# A minibinder against a rubrerythrin diiron-binding domain

## The starting design and its site

The starting design was a 65-residue helical minibinder lying against a rubrerythrin diiron-binding domain-containing protein from Desulfallaceae. All structures and binding outcomes described here were predicted by computer, and none was measured.

Target sequence: MTGQLLTELDVYRIAITNEMRGASFYSSMAANSTDDKTKAIFHKLAEEEKEHHKAFQAILQKAEEITAEPLNKQTASYLKTLSENSVFPVEMNDLVARITPNQALAMGIQAEKDSILLYQELYIHTSSADVKDMLSKLLQEEKLHLVELREQYEELQS

Starting binder sequence: MKFDYKILNDDQFVEVFMKGRKWIKQGVPDDEMREKLKKLFKKFKIDISEEEVDELMEELKKYFQ

The predicted pose of the binder on its target:
Amino acid sequence: MTGQLLTELDVYRIAITNEMRGASFYSSMAANSTDDKTKAIFHKLAEEEKEHHKAFQAILQKAEEITAEPLNKQTASYLKTLSENSVFPVEMNDLVARITPNQALAMGIQAEKDSILLYQELYIHTSSADVKDMLSKLLQEEKLHLVELREQYEELQS
Amino acid sequence: MKFDYKILNDDQFVEVFMKGRKWIKQGVPDDEMREKLKKLFKKFKIDISEEEVDELMEELKKYFQ
Repeated sequence: MTGQLLTELDVYRIAITNEMRGASFYSSMAANSTDDKTKAIFHKLAEEEKEHHKAFQAILQKAEEITAEPLNKQTASYLKTLSENSVFPVEMNDLVARITPNQALAMGIQAEKDSILLYQELYIHTSSADVKDMLSKLLQEEKLHLVELREQYEELQS
Repeated sequence: MKFDYKILNDDQFVEVFMKGRKWIKQGVPDDEMREKLKKLFKKFKIDISEEEVDELMEELKKYFQ
């Protein structure tokens, strides 16, 4: 630990950042696509990631209404590791011009799997019934999003 | 010169990014990371130059620092 005890709120703040990275990645892919079908796919994915970002903002606001307890060291270490497992790059402007749509979708599929793991652990550890319900709904949406990504990936393969 | 990611199939592309992220977070020194990248591309059966390895390593560091 680098000095402070991690709280559940800190993990939600990291998750919000990861959702923004996904939205930015998909928006950049849409902007760099010349094919109308491919552009529409990435635009849709970018909008879905923006909705997940809003959902996490609502979760954080709800969680801030109650006193957050520090996580125990083992749980804090595990959640920090999961939250830092984003495959989306921090600086992606020139990357999106140099990869294929299928490579971008494959990265997205891995990112959705990583998100599901993180959100399941948050669900297990939160003591708030309201936050637990919100996470449960978000998890269901992430699982549907994973199925959709895989279908779009297969559709773009010839 | 920028690394050409299109020489990788989709699974290889993801594997490069996942392993690269892991090695950078673990603090693997540059010389060791070069060797790990060379072994990974040997597993893929893709010929890669020393120059291409260096460029990929620098890009991964930029993306995940």

The binder's N-terminal loop ran along target residues Arg98 to Gln103, hydrogen bonding through its backbone, while Lys2 formed a salt bridge with target Asp94. On helix 1, Asp10 hydrogen bonded to target Tyr153, Phe13 and Phe17 covered a greasy patch at target Leu95, Ile99 and Met107, and Arg21 reached the backbone of target Asn85 and Ser86. On helix 3, Glu59 paired with target Arg98, and Tyr63 and Phe64 rested on the target loop around Pro89.

Each step edited the best binder so far, called the template.

## Helix 1 and the charges around it

Step 1 assessed Lys2→Gln + Phe13→Leu + Glu59→Val + Lys62→Gln, and the binder was predicted to underperform the template by far. No reliable pose emerged. The edits removed the partners of target Asp94 and Arg98 and shrank a central ring, so either lost charge pairing or poorer packing could have been responsible.

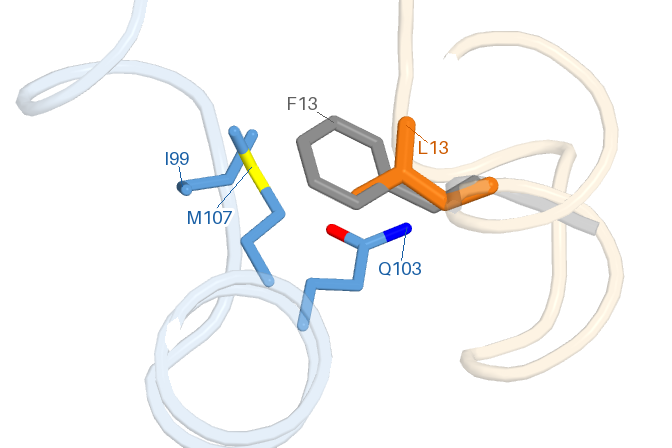
Phe13→Leu beside target Ile99, Gln103 and Met107, with the old side chain gray, the new one orange and target residues blue. Only one of the repeated predictions is pictured each time, with dashes for its possible hydrogen bonds; the text follows the consensus of the predictions, so the two can differ.

In step 2, Arg21→Asn + Glu55→Asp made the design a better predicted binder than the template. Arg21 had lain against target Asn85 and Ser86 and bonded to both backbones, whereas Asn21 kept just the bond to Ser86. A short amide may reach that backbone with less loss of flexibility, although Asp55, which had no lasting target contact, may also have contributed. This variant became the template.

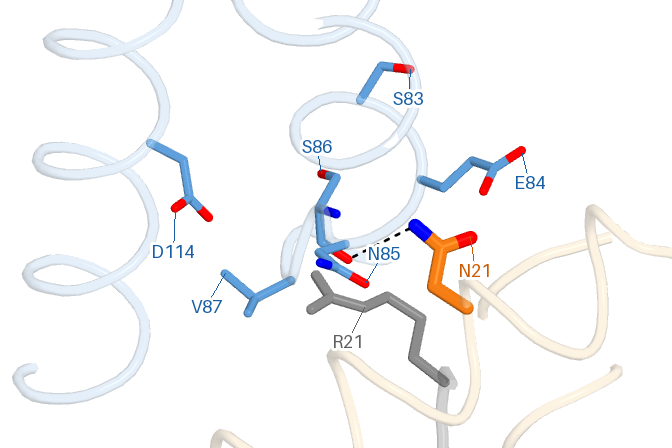
Arg21→Asn beside target Glu84, Asn85, Ser86 and Val87.

Step 3 set Lys2→Asn + Met18→Gln against the template, and the variant was expected to bind much more weakly. The binder took a different pose. Position 2 lost its salt bridge to target Asp94, and position 18 left target Val87 and Gln110 to hydrogen bond with target Asn93.

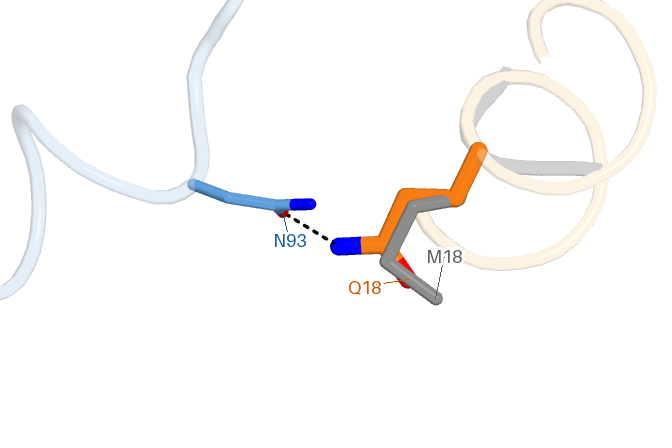
Met18→Gln near target Asn93, with the two binders overlaid.

In step 4, Lys2→Asn + Lys38→Arg sharply reduced predicted binding. Asn2 still leaned on target Arg98 but could not form a salt bridge with target Asp94. Position 38, on helix 2, had no regular target contact before or after, which made the lost charge pair the likelier cause.

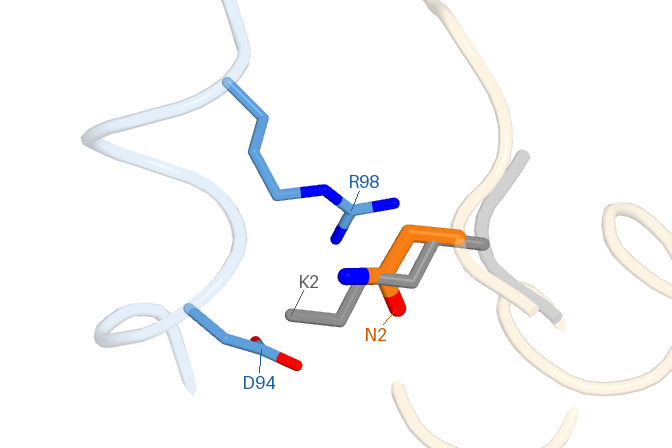
Lys2→Asn beside target Asp94 and Arg98.

Step 5 checked Asp10→Arg + Asn21→Asp + Lys22→Ile + Phe64→Val, which looked like a major downgrade in the model. The binder found no dependable placement. The edits reversed the charge beside target Tyr153, put an acid near target Ser86 and removed a ring from target Val87 and Pro89, and their effects could not be separated.

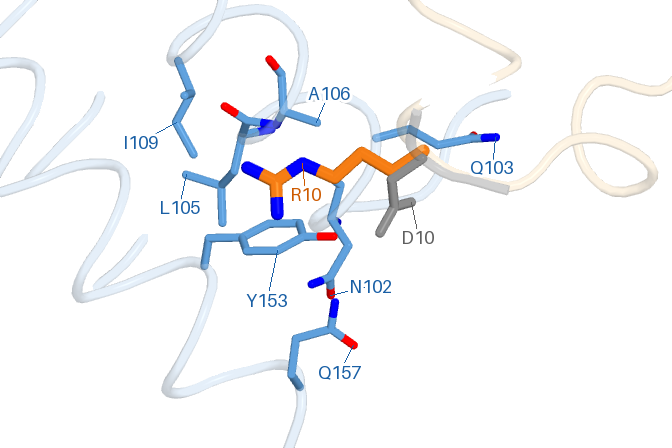
Asp10→Arg placed in the template's pose, near target Asn102, Gln103 and Tyr153.

With Phe3→Asp + Asp10→Thr + Met18→Thr + Phe64→Tyr in step 6, predicted binding weakened greatly. Again the pose was uncertain. Threonine lacks the carboxylate that had bonded to target Tyr153, and at position 18 it offered less reach toward target Val87 and Gln110.

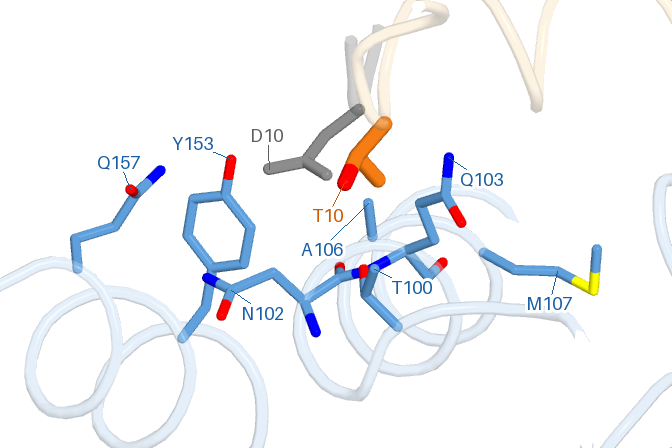
Asp10→Thr placed in the template's pose, near target Asn102, Gln103 and Tyr153.

## The N-terminal loop and target Asp94 and Arg98

Step 7 assessed Lys2→His + Phe3→Asp + Lys6→His + Asp10→Ser, and the modelled binder fell far short of the template. The loop still bonded to target Arg98 through its backbone, and Lys62 took over the salt bridge to target Asp94. Ser10, however, only touched target Tyr153, losing the hydrogen bond and the packing against target Asn102 and Gln103. Extra loop contacts apparently did not compensate.

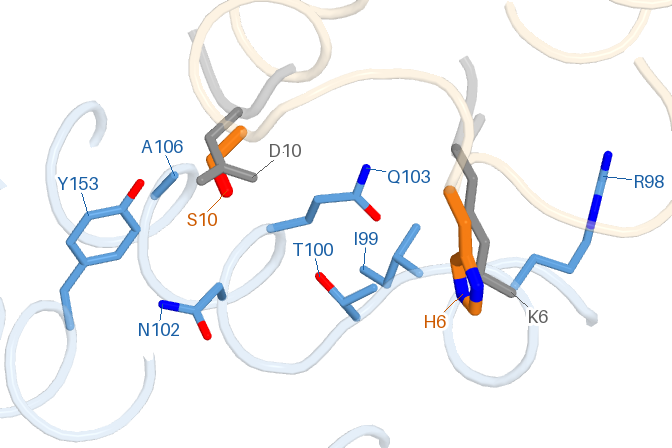
Asp10→Ser and Lys6→His beside target Ile99, Thr100, Gln103 and Tyr153.

Relative to the template, step 8's Tyr5→Phe + Leu8→Phe + Phe13→Tyr + Glu59→Asp gave a far poorer predicted binder. The pose shifted, taking Phe5 and Tyr13 toward target Met20 and His53, and the contacts with target Gln103 were lost. A hydroxyl at position 13 may have suited the greasy patch badly, but it was not tested alone.

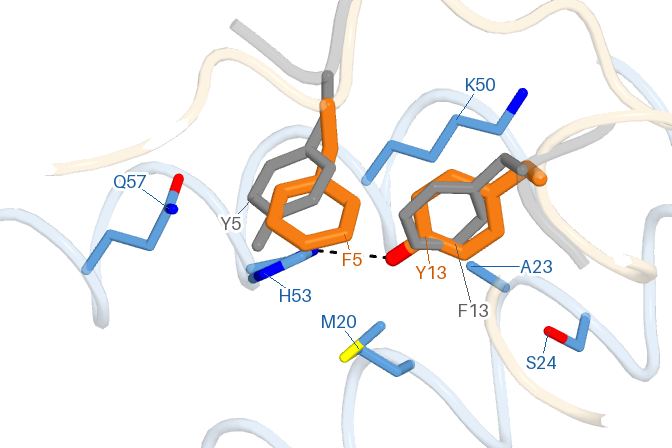
Phe13→Tyr and Tyr5→Phe near target Met20, Lys50 and His53, with the two binders overlaid.

Step 9 compared Lys2→Asn + Glu59→Asp with the template, and the two were predicted to bind about equally. Asp59 kept the salt bridge to target Arg98. Asn2 gave up target Asp94, but Lys62 now paired with it, a replacement not seen in step 4 that may explain the milder result. The template was unchanged.

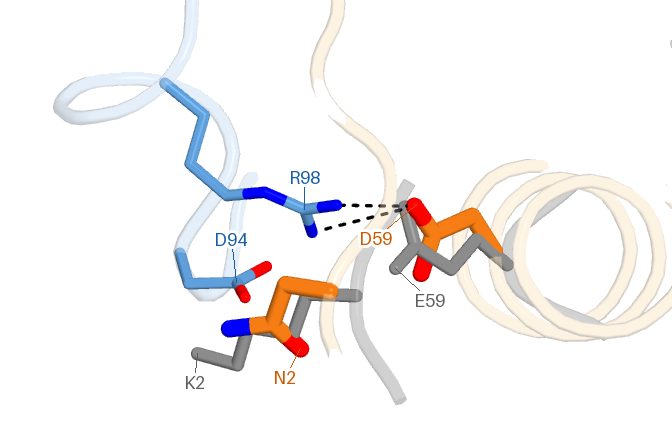
Lys2→Asn and Glu59→Asp beside target Asp94 and Arg98.

## The hydrophobic patch and its rim

In step 10, Asp10→Glu + Phe17→Met + Lys22→Arg + Glu59→Asp boosted predicted binding. The longer Glu10 kept the hydrogen bond to target Tyr153 and added packing on target Ala106. Met17 only grazed target Leu95, which Phe13 now covered, and Arg22 stayed at the fringe. Asp59 held target Arg98, despite nearing the like charge of target Asp94, and Lys62 joined Lys2 in pairing with that aspartate. No single edit could be credited, and all four entered the template.

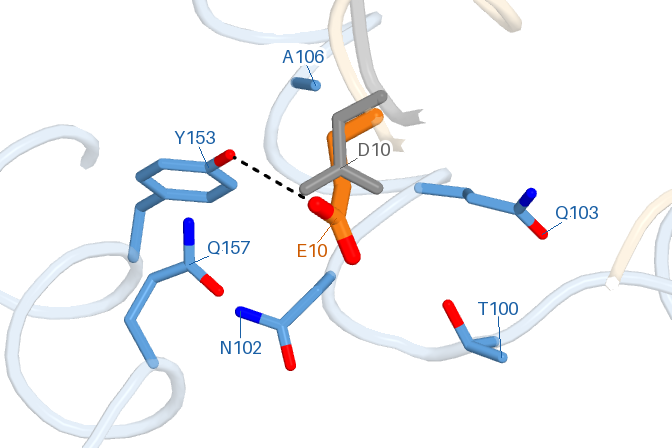
Asp10→Glu beside target Gln103, Ala106 and Tyr153.

Step 11 checked Phe3→Ser + Phe64→Ile, and the prediction was a steep downgrade. Ser3 preserved the backbone bond to target Arg98, but Ile64 lost the ring's packing on target Pro89, and Phe13 slipped off target Leu95. Aromatic rings stack well on proline, so that loss was a plausible contributor.

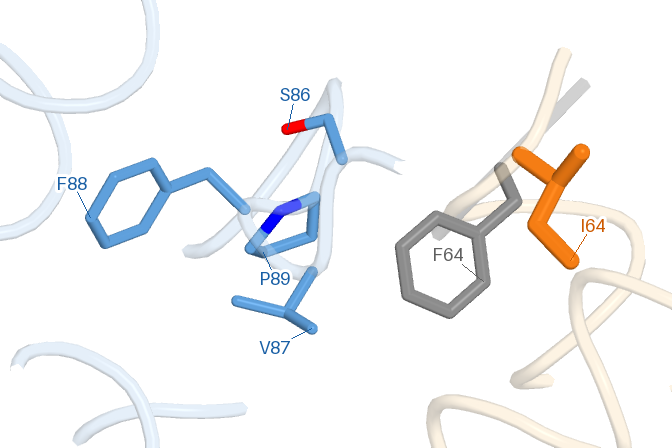
Phe64→Ile beside target Val87, Phe88 and Pro89.

With Phe13→Met + Asn21→Ile in step 12, predicted binding weakened. Met13 retained target Gln103 and Met107 but no longer reached target Leu95 or Ile99. Ile21 rested on target Asn85 and Val87, yet could not replace the amide's hydrogen bonds to the backbone of target Glu84 and Ser86. Either loss may have mattered.

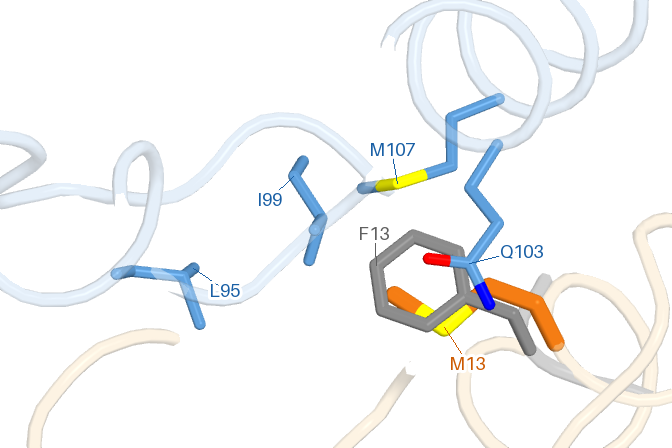
Phe13→Met beside target Leu95, Ile99, Gln103 and Met107.

Step 13 assessed Phe3→His + Leu8→Thr + Lys62→Leu + Tyr63→Arg, and the binder was computed to underperform the template badly. No trustworthy pose was obtained. Tyr63 had packed on target Pro89 and Leu95 while hydrogen bonding to target Asp94 and Arg98, a double role that arginine would probably fill poorly. Leu62 also removed a salt bridge.

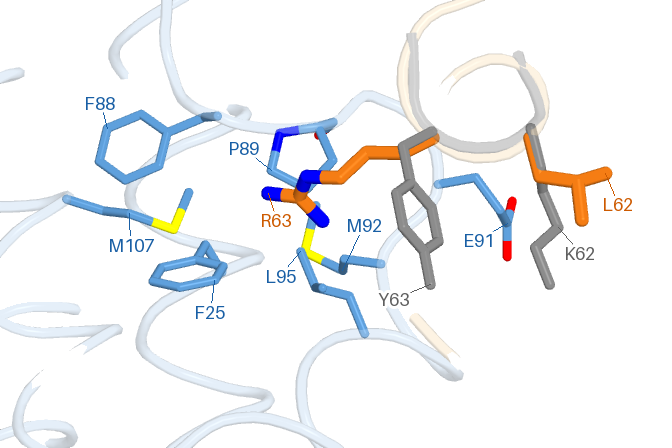
Tyr63→Arg and Lys62→Leu placed in the template's pose, near target Pro89, Glu91 and Leu95.

## The face of helix 1, from target Val87 to Tyr153

In step 14, Met18→Gln + Val28→Ala gave a predicted binder roughly equivalent to the template. Gln18, similar in length to methionine, kept the packing on target Val87 and Gln110 and added a hydrogen bond to target Asp114, with no evident benefit. Position 28 made no lasting target contact, and neither edit was kept.

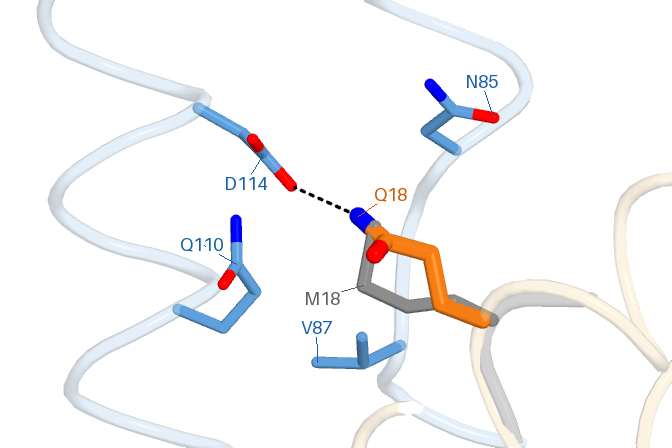
Met18→Gln beside target Val87, Gln110 and Asp114.

Step 15 set Phe3→Val + Lys6→Arg + Phe13→Tyr + Phe64→Tyr against the template, and the variant was expected to bind far more weakly. The binder moved to another surface, where Tyr13 bonded to target Gln140 and Tyr64 to target Glu151. As in step 8, tyrosine at position 13 accompanied a departure from the original site.

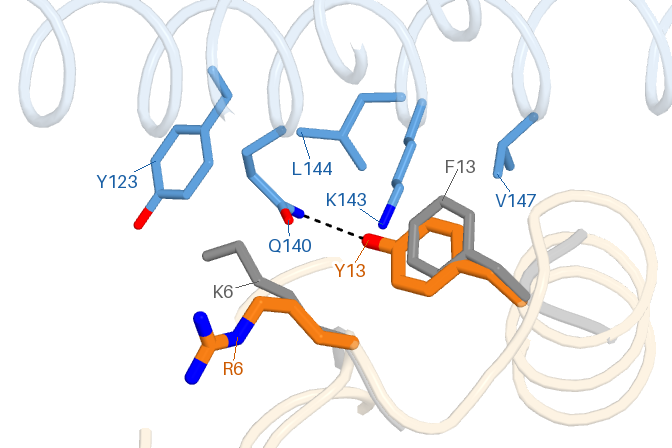
Phe13→Tyr and Lys6→Arg near target Tyr123, Gln140 and Leu144, with the two binders overlaid.

In step 16, Lys2→Glu + Phe3→Trp + Phe13→Pro + Val14→Leu greatly reduced predicted binding. The model could not settle on a pose. Proline removed the central ring and probably distorted helix 1, while Glu2 would put a negative charge near target Asp94.

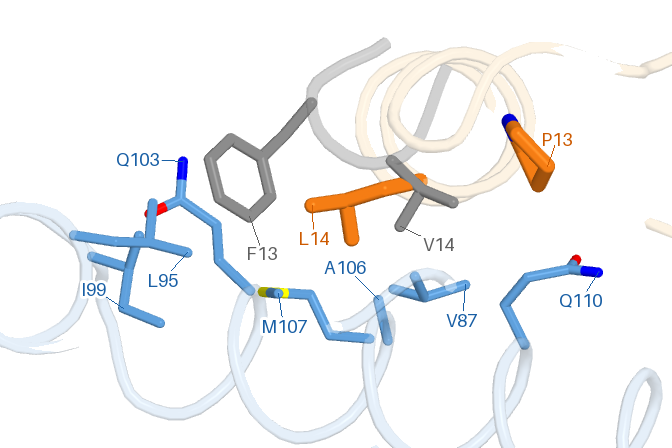
Val14→Leu and Phe13→Pro near target Leu95, Ala106, Met107 and Gln110.

Step 17 checked Met18→Gln + Glu50→Asp, which looked like a wash in the prediction. Gln18 stayed on target Val87 but traded target Gln110 for Asn85, suggesting a forgiving position. Residue 50 had no regular contact with the target, and the template stood.

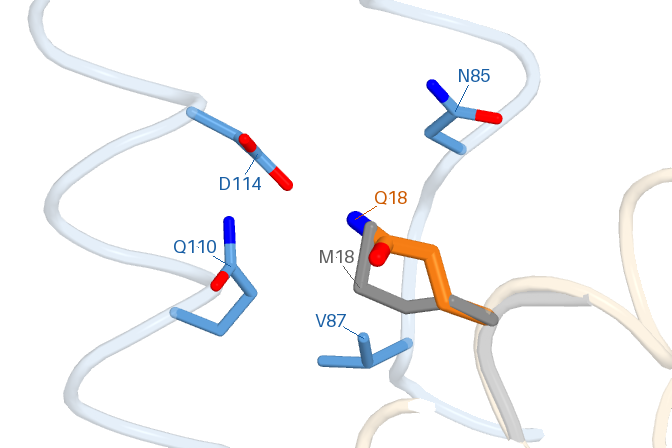
Met18→Gln beside target Asn85, Val87 and Gln110.

With Lys2→Gln + Phe3→Tyr + Glu10→Ile + Lys62→Thr in step 18, predicted binding fell heavily. No credible pose remained. Both lysines that had paired with target Asp94 were gone, and the isoleucine side chain could not hydrogen bond to target Tyr153.

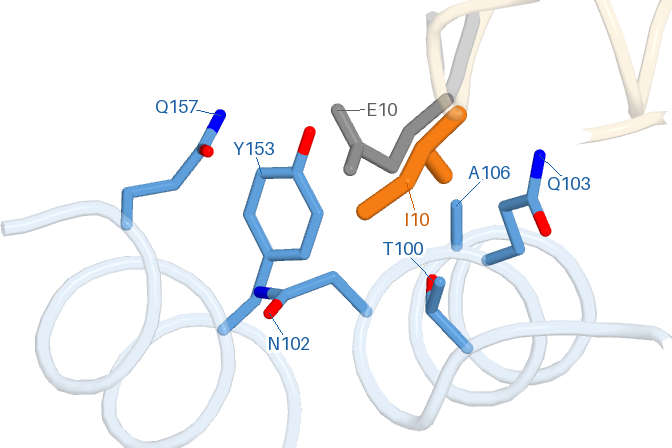
Glu10→Ile placed in the template's pose, near target Gln103, Ala106 and Tyr153.

Step 19 assessed Lys2→Asn + Met18→Gln, and the binder was predicted to perform like the template, which was retained. Asn2 lost its salt bridge but stayed against target Arg98, and Gln18 packed on target Asn85, Val87 and Gln110. The same edits had fared far worse in step 3. The present template also held target Asp94 through Lys62, which may have made Lys2 dispensable.

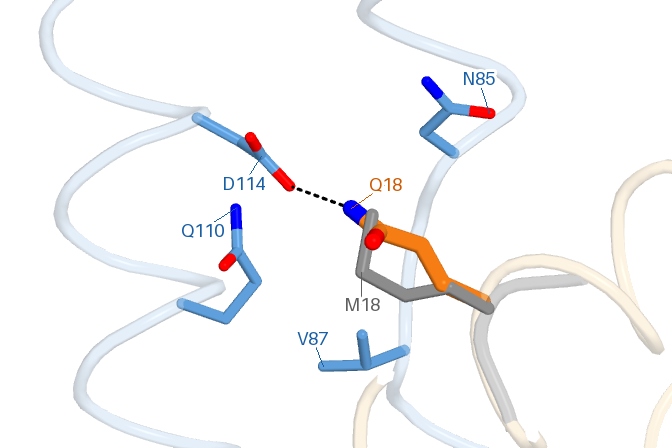
Met18→Gln beside target Asn85, Val87 and Gln110.

## The whole interface

The best design came from step 10 and carried Asp10→Glu + Phe17→Met + Arg21→Asn + Lys22→Arg + Glu55→Asp + Glu59→Asp. It was predicted to bind far better than the starting design, with a confidently modelled interface.

Final binder sequence: MKFDYKILNEDQFVEVMMKGNRWIKQGVPDDEMREKLKKLFKKFKIDISEEEVDDLMEDLKKYFQ

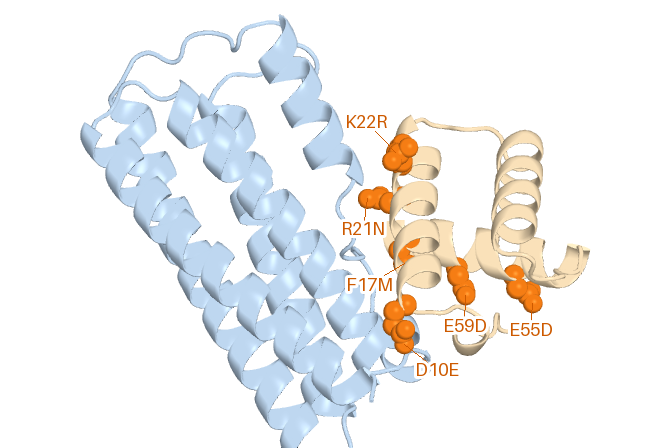
The final complex, with the target pale blue, the binder pale orange and side chains that differ from the start as orange spheres.

Because edits always came in groups, the preferences at individual positions are inferences. The predictions favored phenylalanine at binder position 13, over target Leu95, Ile99 and Met107, with Tyr63 and Phe64 against target Pro89. They favored an acid at position 10 for target Tyr153, glutamate in the best design, and a short amide at 21 for the target backbone near Ser86. Target Arg98 was served by an acid at 59, and target Asp94 by a lysine at 2 or 62. Position 18 accepted methionine or glutamine on the later template.

The predictions disfavored variants that replaced Phe13, Tyr63 or Phe64, removed the acid at 10, or left target Asp94 without a lysine. Every variant that replaced Phe3 also fared poorly, although that residue's backbone bond to target Arg98 did not explain why.